User: An arginine sits amid the helical site this antibody Fv faces on a bacterial PIN domain-containing protein. How does the starting design meet it?

Target: MNVVDSSAWLSYFAGDANAAVFSKPIEQLSELLIPSITITEVFKNVLRQRGEEAALIVTAHMKQGKVIPLDSELAMDAAKFGLIHKLPLADSIIFATA

Starting Fv: VH: QVQLVQSGAEVKKPGSSVKVSCKASGGTLSGYDVSWVRQAPGQGLEWMGGISSVDGIANYAQKFQGRVTITADESTSTAYMELSSLRSEDTAVYYCARDNEDNKTILAIWGQGTMVTVSS VL: DIQMTQSPSTLSASVGDRVTITCRASRDILLFLAWYQQKPGKAPKLLIYLANKLQSGVPSRFSGSGSGTEFTLTISSLQPDDFATYYCQQSSPFAPLTFGGGTKVEIK

The predicted pose of the binder on its target:
Amino acid sequence: MNVVDSSAWLSYFAGDANAAVFSKPIEQLSELLIPSITITEVFKNVLRQRGEEAALIVTAHMKQGKVIPLDSELAMDAAKFGLIHKLPLADSIIFATA
Amino acid sequence: QVQLVQSGAEVKKPGSSVKVSCKASGGTLSGYDVSWVRQAPGQGLEWMGGISSVDGIANYAQKFQGRVTITADESTSTAYMELSSLRSEDTAVYYCARDNEDNKTILAIWGQGTMVTVSS
Amino acid sequence: DIQMTQSPSTLSASVGDRVTITCRASRDILLFLAWYQQKPGKAPKLLIYLANKLQSGVPSRFSGSGSGTEFTLTISSLQPDDFATYYCQQSSPFAPLTFGGGTKVEIK
């Protein structure tokens, strides 16, 4: 099972120079773990740029993967990983989900 | 109901610049993204760039990066596109187009077009 | 950039014909595709957005379908007013907007 961060999703939809690196994991959607924090980040960015209907379309697509909610045990694991690896909060949650 | 009214036709020499205006009439540009699209004679539509209503940041197609500047003046409901270092290949009709606030995936309202001719 | 390949480039048809125009994206654009109609000397007019949603005021003989990389515009029964050039346009988030090359629908 693969995990990608929100920047990978944004690059994928942009079709930018990095999109090819992320397209294989993202296109294997049934094997993709979706940390709920990445839904928040992607929804916010698409909402800003393309509006709500577009944001709903993108996140509905993401939800075809396995969405992993941030429960209390995962939250505590993310805190430990963030301290150990010196990660920003969102990155630590994504890392812990993996 | 809302109309986008563009500045008039222009004839320019190679190497010069052109600035086309696009004014909202019967409405506003506030809250809407504005795009610029050109069409050379007998050719298809080509997106040049646009400006975001949210942060005022312009984004440009790679082909025009470095030659085009897109701005907006919310107080006058007018958007501008300036294209520099003009070549004969830049001869085209230039359109502005506005989205809808809640659906920025479309070019819902178009200006009448501005013919720019680049000739020696 | 996301390339849009539109086919055919020219199509001859008679009034009453069912007309289908195809647009292919170089990568997955989900539902982020719009269709425009353009007549000579006029600005383009939005017909369909988000692949299959009909713009207000557009006749119901126009419909759109597809998702991902393959999209179609269908005119169920061609009318005299429909002889024009049609363009697809993708709006995938964070990507520069791009248009297909156009399809000219001519009278047979």

Reply: That is target R50, which hydrogen-bonds to the backbones of light S91, S92 and A95 and heavy K104. All structures and binding effects here are computed, not measured. Numbering runs sequentially along each chain, and residues without a heavy or light label are the target's.

User: What does heavy E101Q do in CDR-H3?

Reply: It is predicted to be harmless but no help, so the start remains the running best. Neither side chain keeps contact with the target, which may be why the charge matters little.

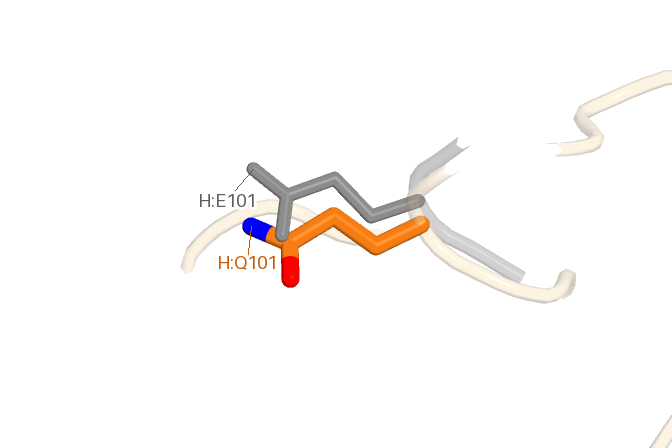
Heavy E101Q, with the old side chain gray and the new orange; target residues, blue in close-ups, are too distant to appear. Only one of the repeated predictions is pictured each time, with dashes for its possible hydrogen bonds; some don't hold up in repeat predictions, and the text doesn't count them.

User: And heavy K104Q, in the same loop?

Reply: The predicted effect is neutral, and lysine stays. Glutamine keeps a backbone hydrogen bond to R50 but stops resting against Q49 and R50, while light S92 and P93 also let go of R50. Some contacts there appear dispensable.

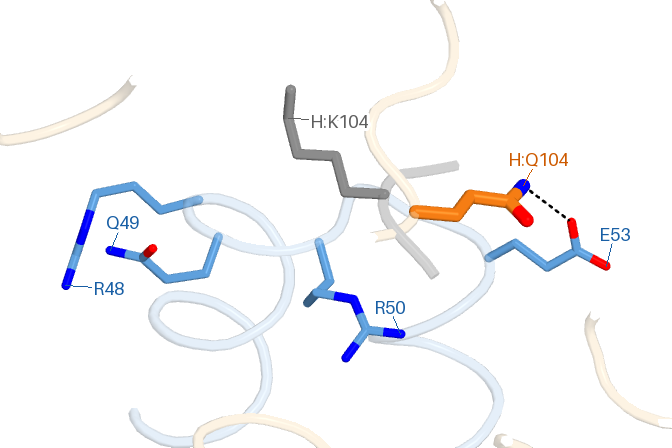
Heavy K104Q beside target R48, Q49, R50 and E53.

User: How about light F94V in CDR-L3?

Reply: This design is expected to be a much weaker binder and is dropped. Phenylalanine lies against L10, A14, N45, V46 and Q49, its backbone bonding to Q49. Valine touches F13, A14 and Q49 without that bond, and light S91 and P93 lose R50. Its branching near the backbone may distort the loop.

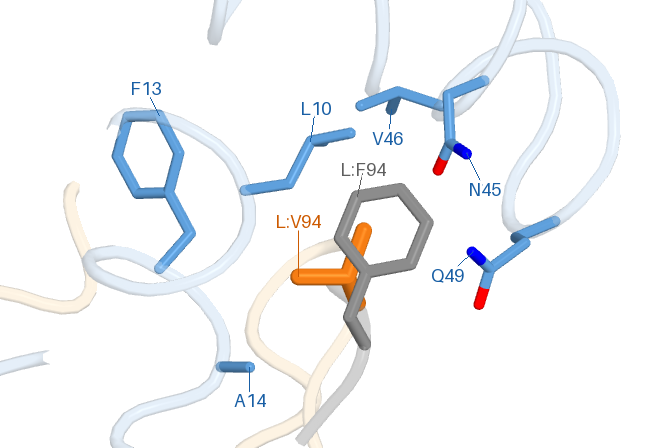
Light F94V among target L10, F13, A14, N45, V46 and Q49.

User: What if the preceding residues grow, with light S92F/P93R?

Reply: The predicted effect is negative, so neither is kept. Phenylalanine trades serine's hydrogen bond to the F13 backbone for packing. Arginine leaves proline's place by V46 and R50 for Y12, A14 and G15, apparently competing with light R27, which loses its bond to Y12. Either replacement could be responsible.

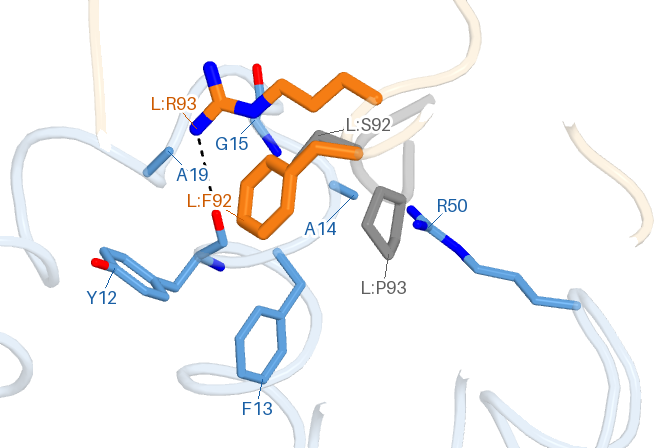
Light S92F/P93R near target Y12, F13, G15 and R50, with the old binder overlaid on the new pose.

User: How does light F94I fare?

Reply: It is predicted to be harmful and is set aside. Isoleucine retains only L10 and A14, and light R27 loses Y12, although heavy D55 gains a salt bridge to R48. Branched like valine, it suggests that hydrophobicity alone is not enough here.

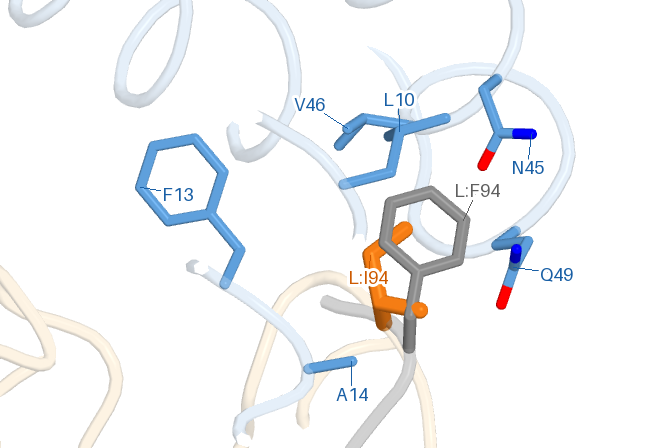
Light F94I with target L10, A14, V46 and Q49.

User: What about heavy N103H/light R27Y, in CDR-H3 and CDR-L1?

Reply: A weaker binder is expected, leaving the running best unchanged. Histidine hydrogen-bonds to E53, which asparagine only grazes, and tyrosine preserves arginine's contacts with Y12 and G15. However, the backbone bond between heavy K104 and R50 disappears, as does the bond from light S92 to F13. Those losses may outweigh the gain.

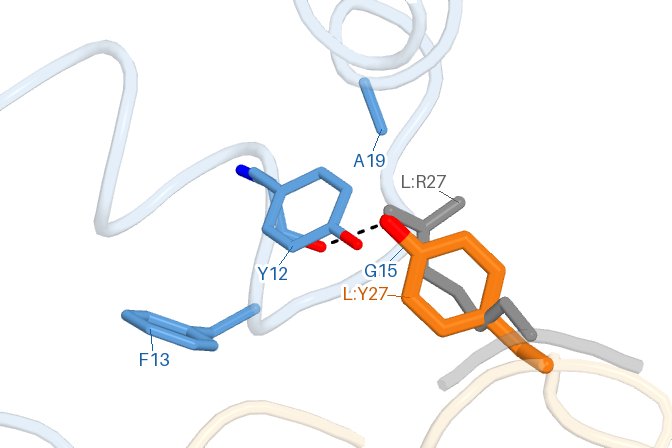
Light R27Y beside target Y12, F13, G15 and A19.

User: And two neighbouring rings, with light P93F/F94Y?

Reply: The pair is predicted to be very harmful and is discarded. Light F93 adds F13 and V58 to proline's contacts, but light Y94 holds only A14 and Q49. Heavy K104 and light S91 and S92 each lose a hydrogen bond, perhaps because the rings crowd the loop.

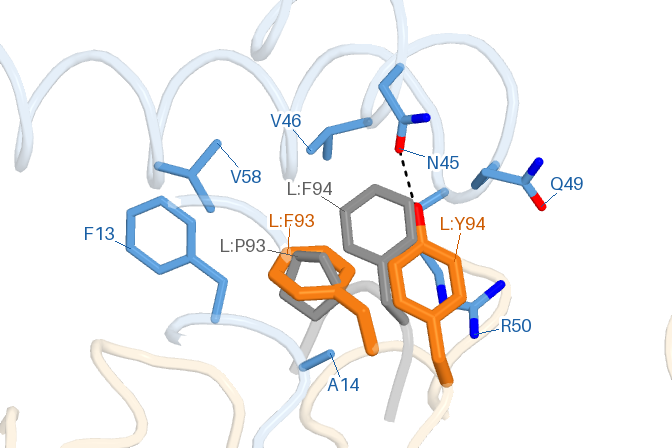
Light P93F/F94Y amid target F13, A14, V46, Q49, R50 and V58.

User: What comes of light F94S/A95I?

Reply: The predicted effect is strongly negative, so the start stands. The design removes the ring and enlarges an alanine that touches A14 and bonds to R50 through its backbone. No reliable binding arrangement emerges, so contacts cannot identify the cause.

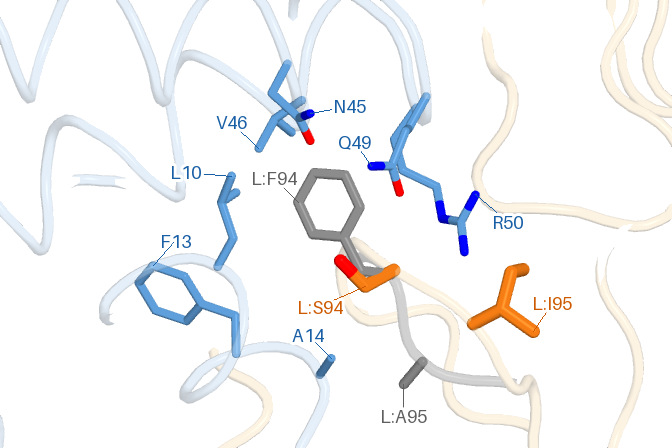
Light F94S/A95I with target L10, A14, Q49 and R50.

User: Suppose tyrosines enter CDR-H2 and CDR-L3, as heavy V54Y/light S92Y?

Reply: That is expected to be a weaker binder and is not carried forward. Heavy Y54 leans on R48 as valine does. Light Y92 touches F13 but forfeits the hydrogen bonds to F13 and R50, while light L30 loses F13 and V58. Bulk at light 92 may fit poorly, though its effect is not isolated.

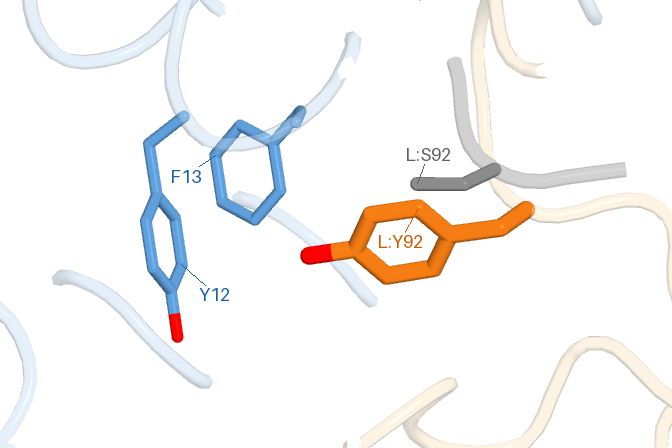
Light S92Y next to target Y12 and F13.

User: What does the larger ring of light F94W do?

Reply: It is predicted to be severely harmful, and phenylalanine stays. Tryptophan may be too large for the space between L10, A14 and V46, but the modelled placement is too uncertain to confirm that.

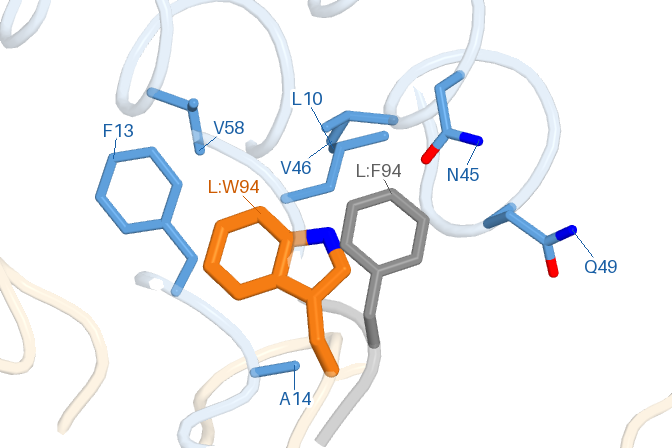
Light F94W with target L10, F13, A14, V46 and V58.

User: And light S91G/F94T?

Reply: Here the predicted effect is negative, and the running best holds. Glycine keeps the backbone bond to R50. Threonine keeps the one to Q49 and adds bonds to the L10 and A14 backbones, but gives up N45 and V46. Extra hydrogen bonds need not repay the cost of burying a polar group, and glycine may also loosen the loop.

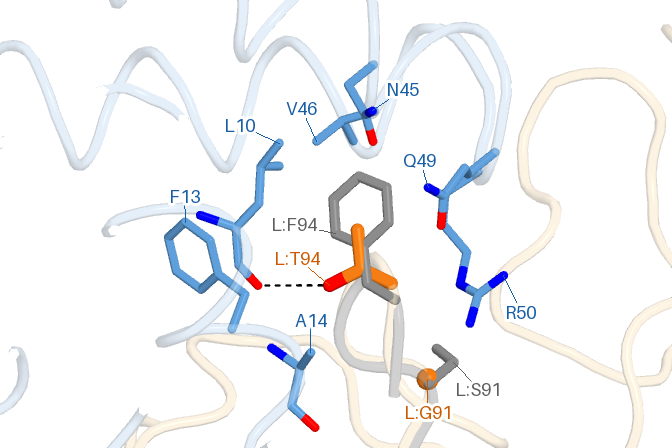
Light S91G/F94T near target L10, A14, Q49 and R50.

User: What about heavy D99T/light F32L, in CDR-H3 and CDR-L1?

Reply: This is expected to be a stronger binder and becomes the running best. Neither residue at heavy 99 has lasting target contact. Leucine keeps A54 but drops the ring's contacts with I57 and V58, while light P93 exchanges R50 for F13. The loops may settle more comfortably, but the contacts do not clearly explain the gain, and neither replacement can claim it alone.

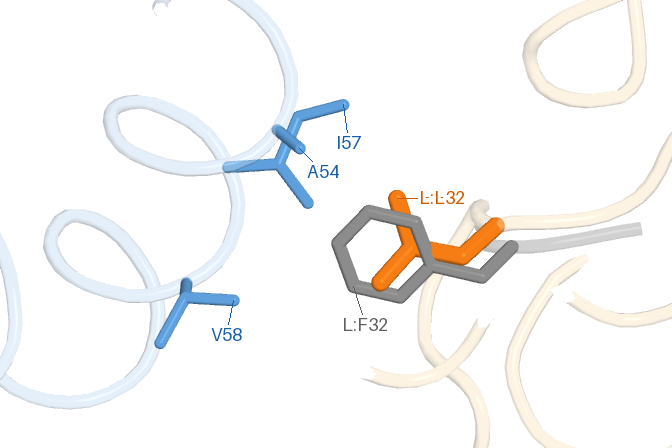
Light F32L facing target A54, I57 and V58.

User: On that background, how does heavy T105Y/light L30Y do?

Reply: It is predicted to be very harmful, and both are dropped. In the running best, heavy T105 touches R50 and light L30 nestles among F13, I57, V58 and H61. Tyrosine could overfill either spot, but there is no dependable new structure to show which.

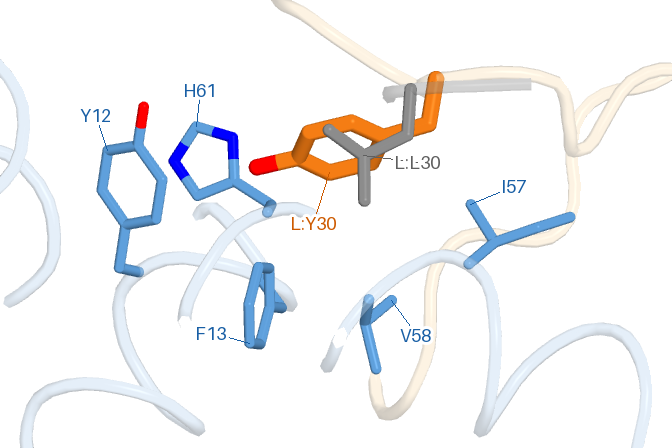
Light L30Y with target Y12, F13, I57, V58 and H61.

User: And light F94G?

Reply: The predicted effect is positive, making this the running best. Glycine sheds all the ring's packing yet keeps the backbone bond to Q49, and light P93 gains a backbone-to-backbone bond with A14. Glycine may permit a loop shape that the other replacements cannot readily adopt, though they appear only in designs without heavy D99T/light F32L.

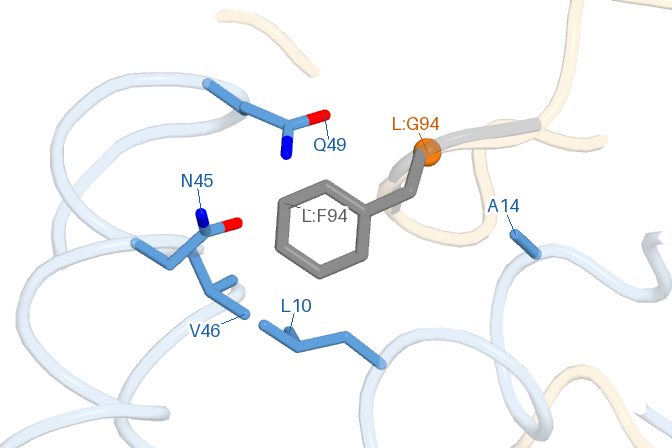
Light F94G beside target L10, A14, N45, V46 and Q49.

User: What does a charge do, with light S92D?

Reply: A far weaker binder is expected, so serine stays. Aspartate retains the backbone bond to R50 and touches F13, but loses the bond to the F13 backbone. Unlike serine's hydroxyl, a carboxylate cannot donate a hydrogen bond, and burying it is probably costly.

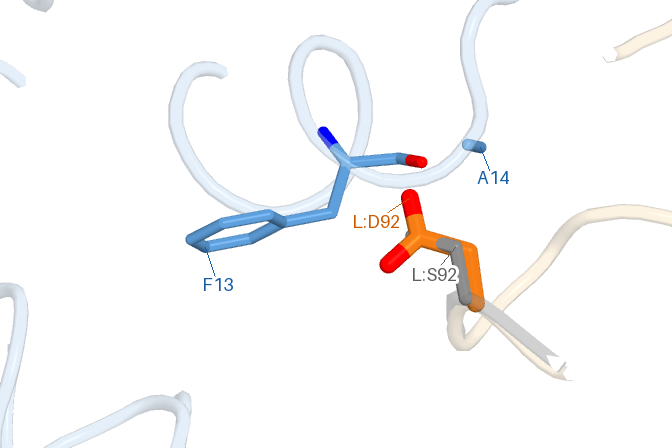
Light S92D next to target F13 and A14.

User: How about light L32F/P93R?

Reply: The predicted effect is strongly negative, and neither is adopted. The restored phenylalanine regains I57 and V58. Arginine gives up proline's V46 contact and A14 bond to reach Y12 and G15, where light R27 again loses its hold. A salt bridge between heavy D55 and R48 also breaks. Competition between the light-chain arginines is plausible, but the ring may contribute.

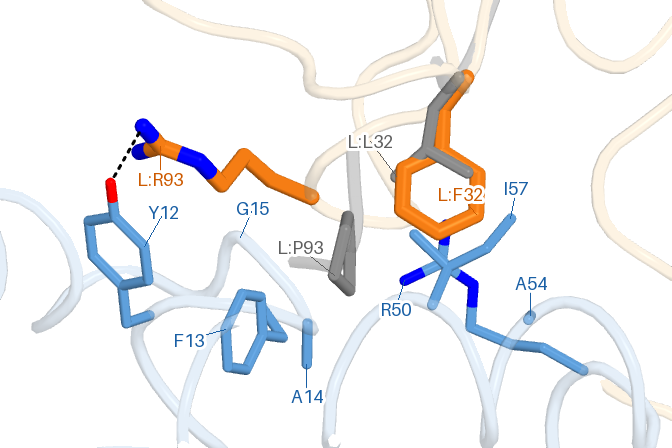
Light L32F/P93R near target Y12, F13, G15, A54 and I57, with the old binder overlaid on the new pose.

User: Which design is best overall?

Reply: The one carrying heavy D99T and light F32L/F94G. It is expected to be a much stronger binder than the start, with a confidently modelled interface.

Its sequence: VH: QVQLVQSGAEVKKPGSSVKVSCKASGGTLSGYDVSWVRQAPGQGLEWMGGISSVDGIANYAQKFQGRVTITADESTSTAYMELSSLRSEDTAVYYCARTNEDNKTILAIWGQGTMVTVSS VL: DIQMTQSPSTLSASVGDRVTITCRASRDILLLLAWYQQKPGKAPKLLIYLANKLQSGVPSRFSGSGSGTEFTLTISSLQPDDFATYYCQQSSPGAPLTFGGGTKVEIK

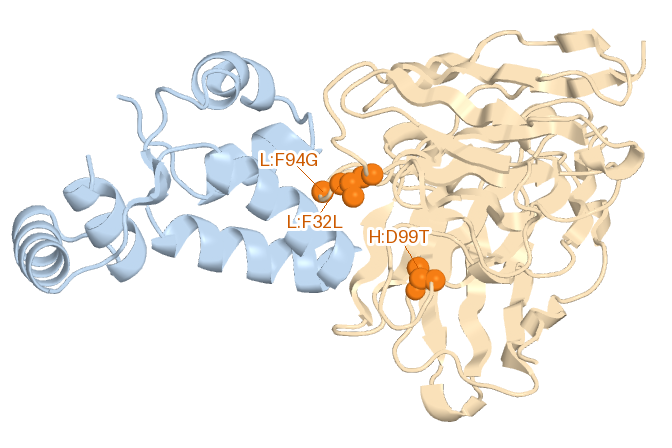
The whole final complex, target pale blue and binder pale orange, with side chains that differ from the start as orange spheres.

User: What does this target want from a binder?

Reply: The predictions favor loops that offer their backbone to R50, at light 91, 92 and 95 and heavy 104. In CDR-L3, they favor a small hydroxyl at light 92 for the F13 backbone, proline at light 93 against F13 and V46, and glycine at light 94, where loop shape seems to count for more than contact area.

Around that core, the best design uses leucines at light 30, 31, 32 and 50 to cover the largely hydrophobic surface of F13, A54, I57 and V58. Light R27 bonds to the Y12 backbone, and acidic heavy D55 pairs with R48.

The predictions disfavor aspartate at light 92 and valine, isoleucine or tryptophan at light 94. Paired replacements argue more tentatively against rings at light 92, arginine or phenylalanine at light 93, and added bulk at light 30, light 95 or heavy 105.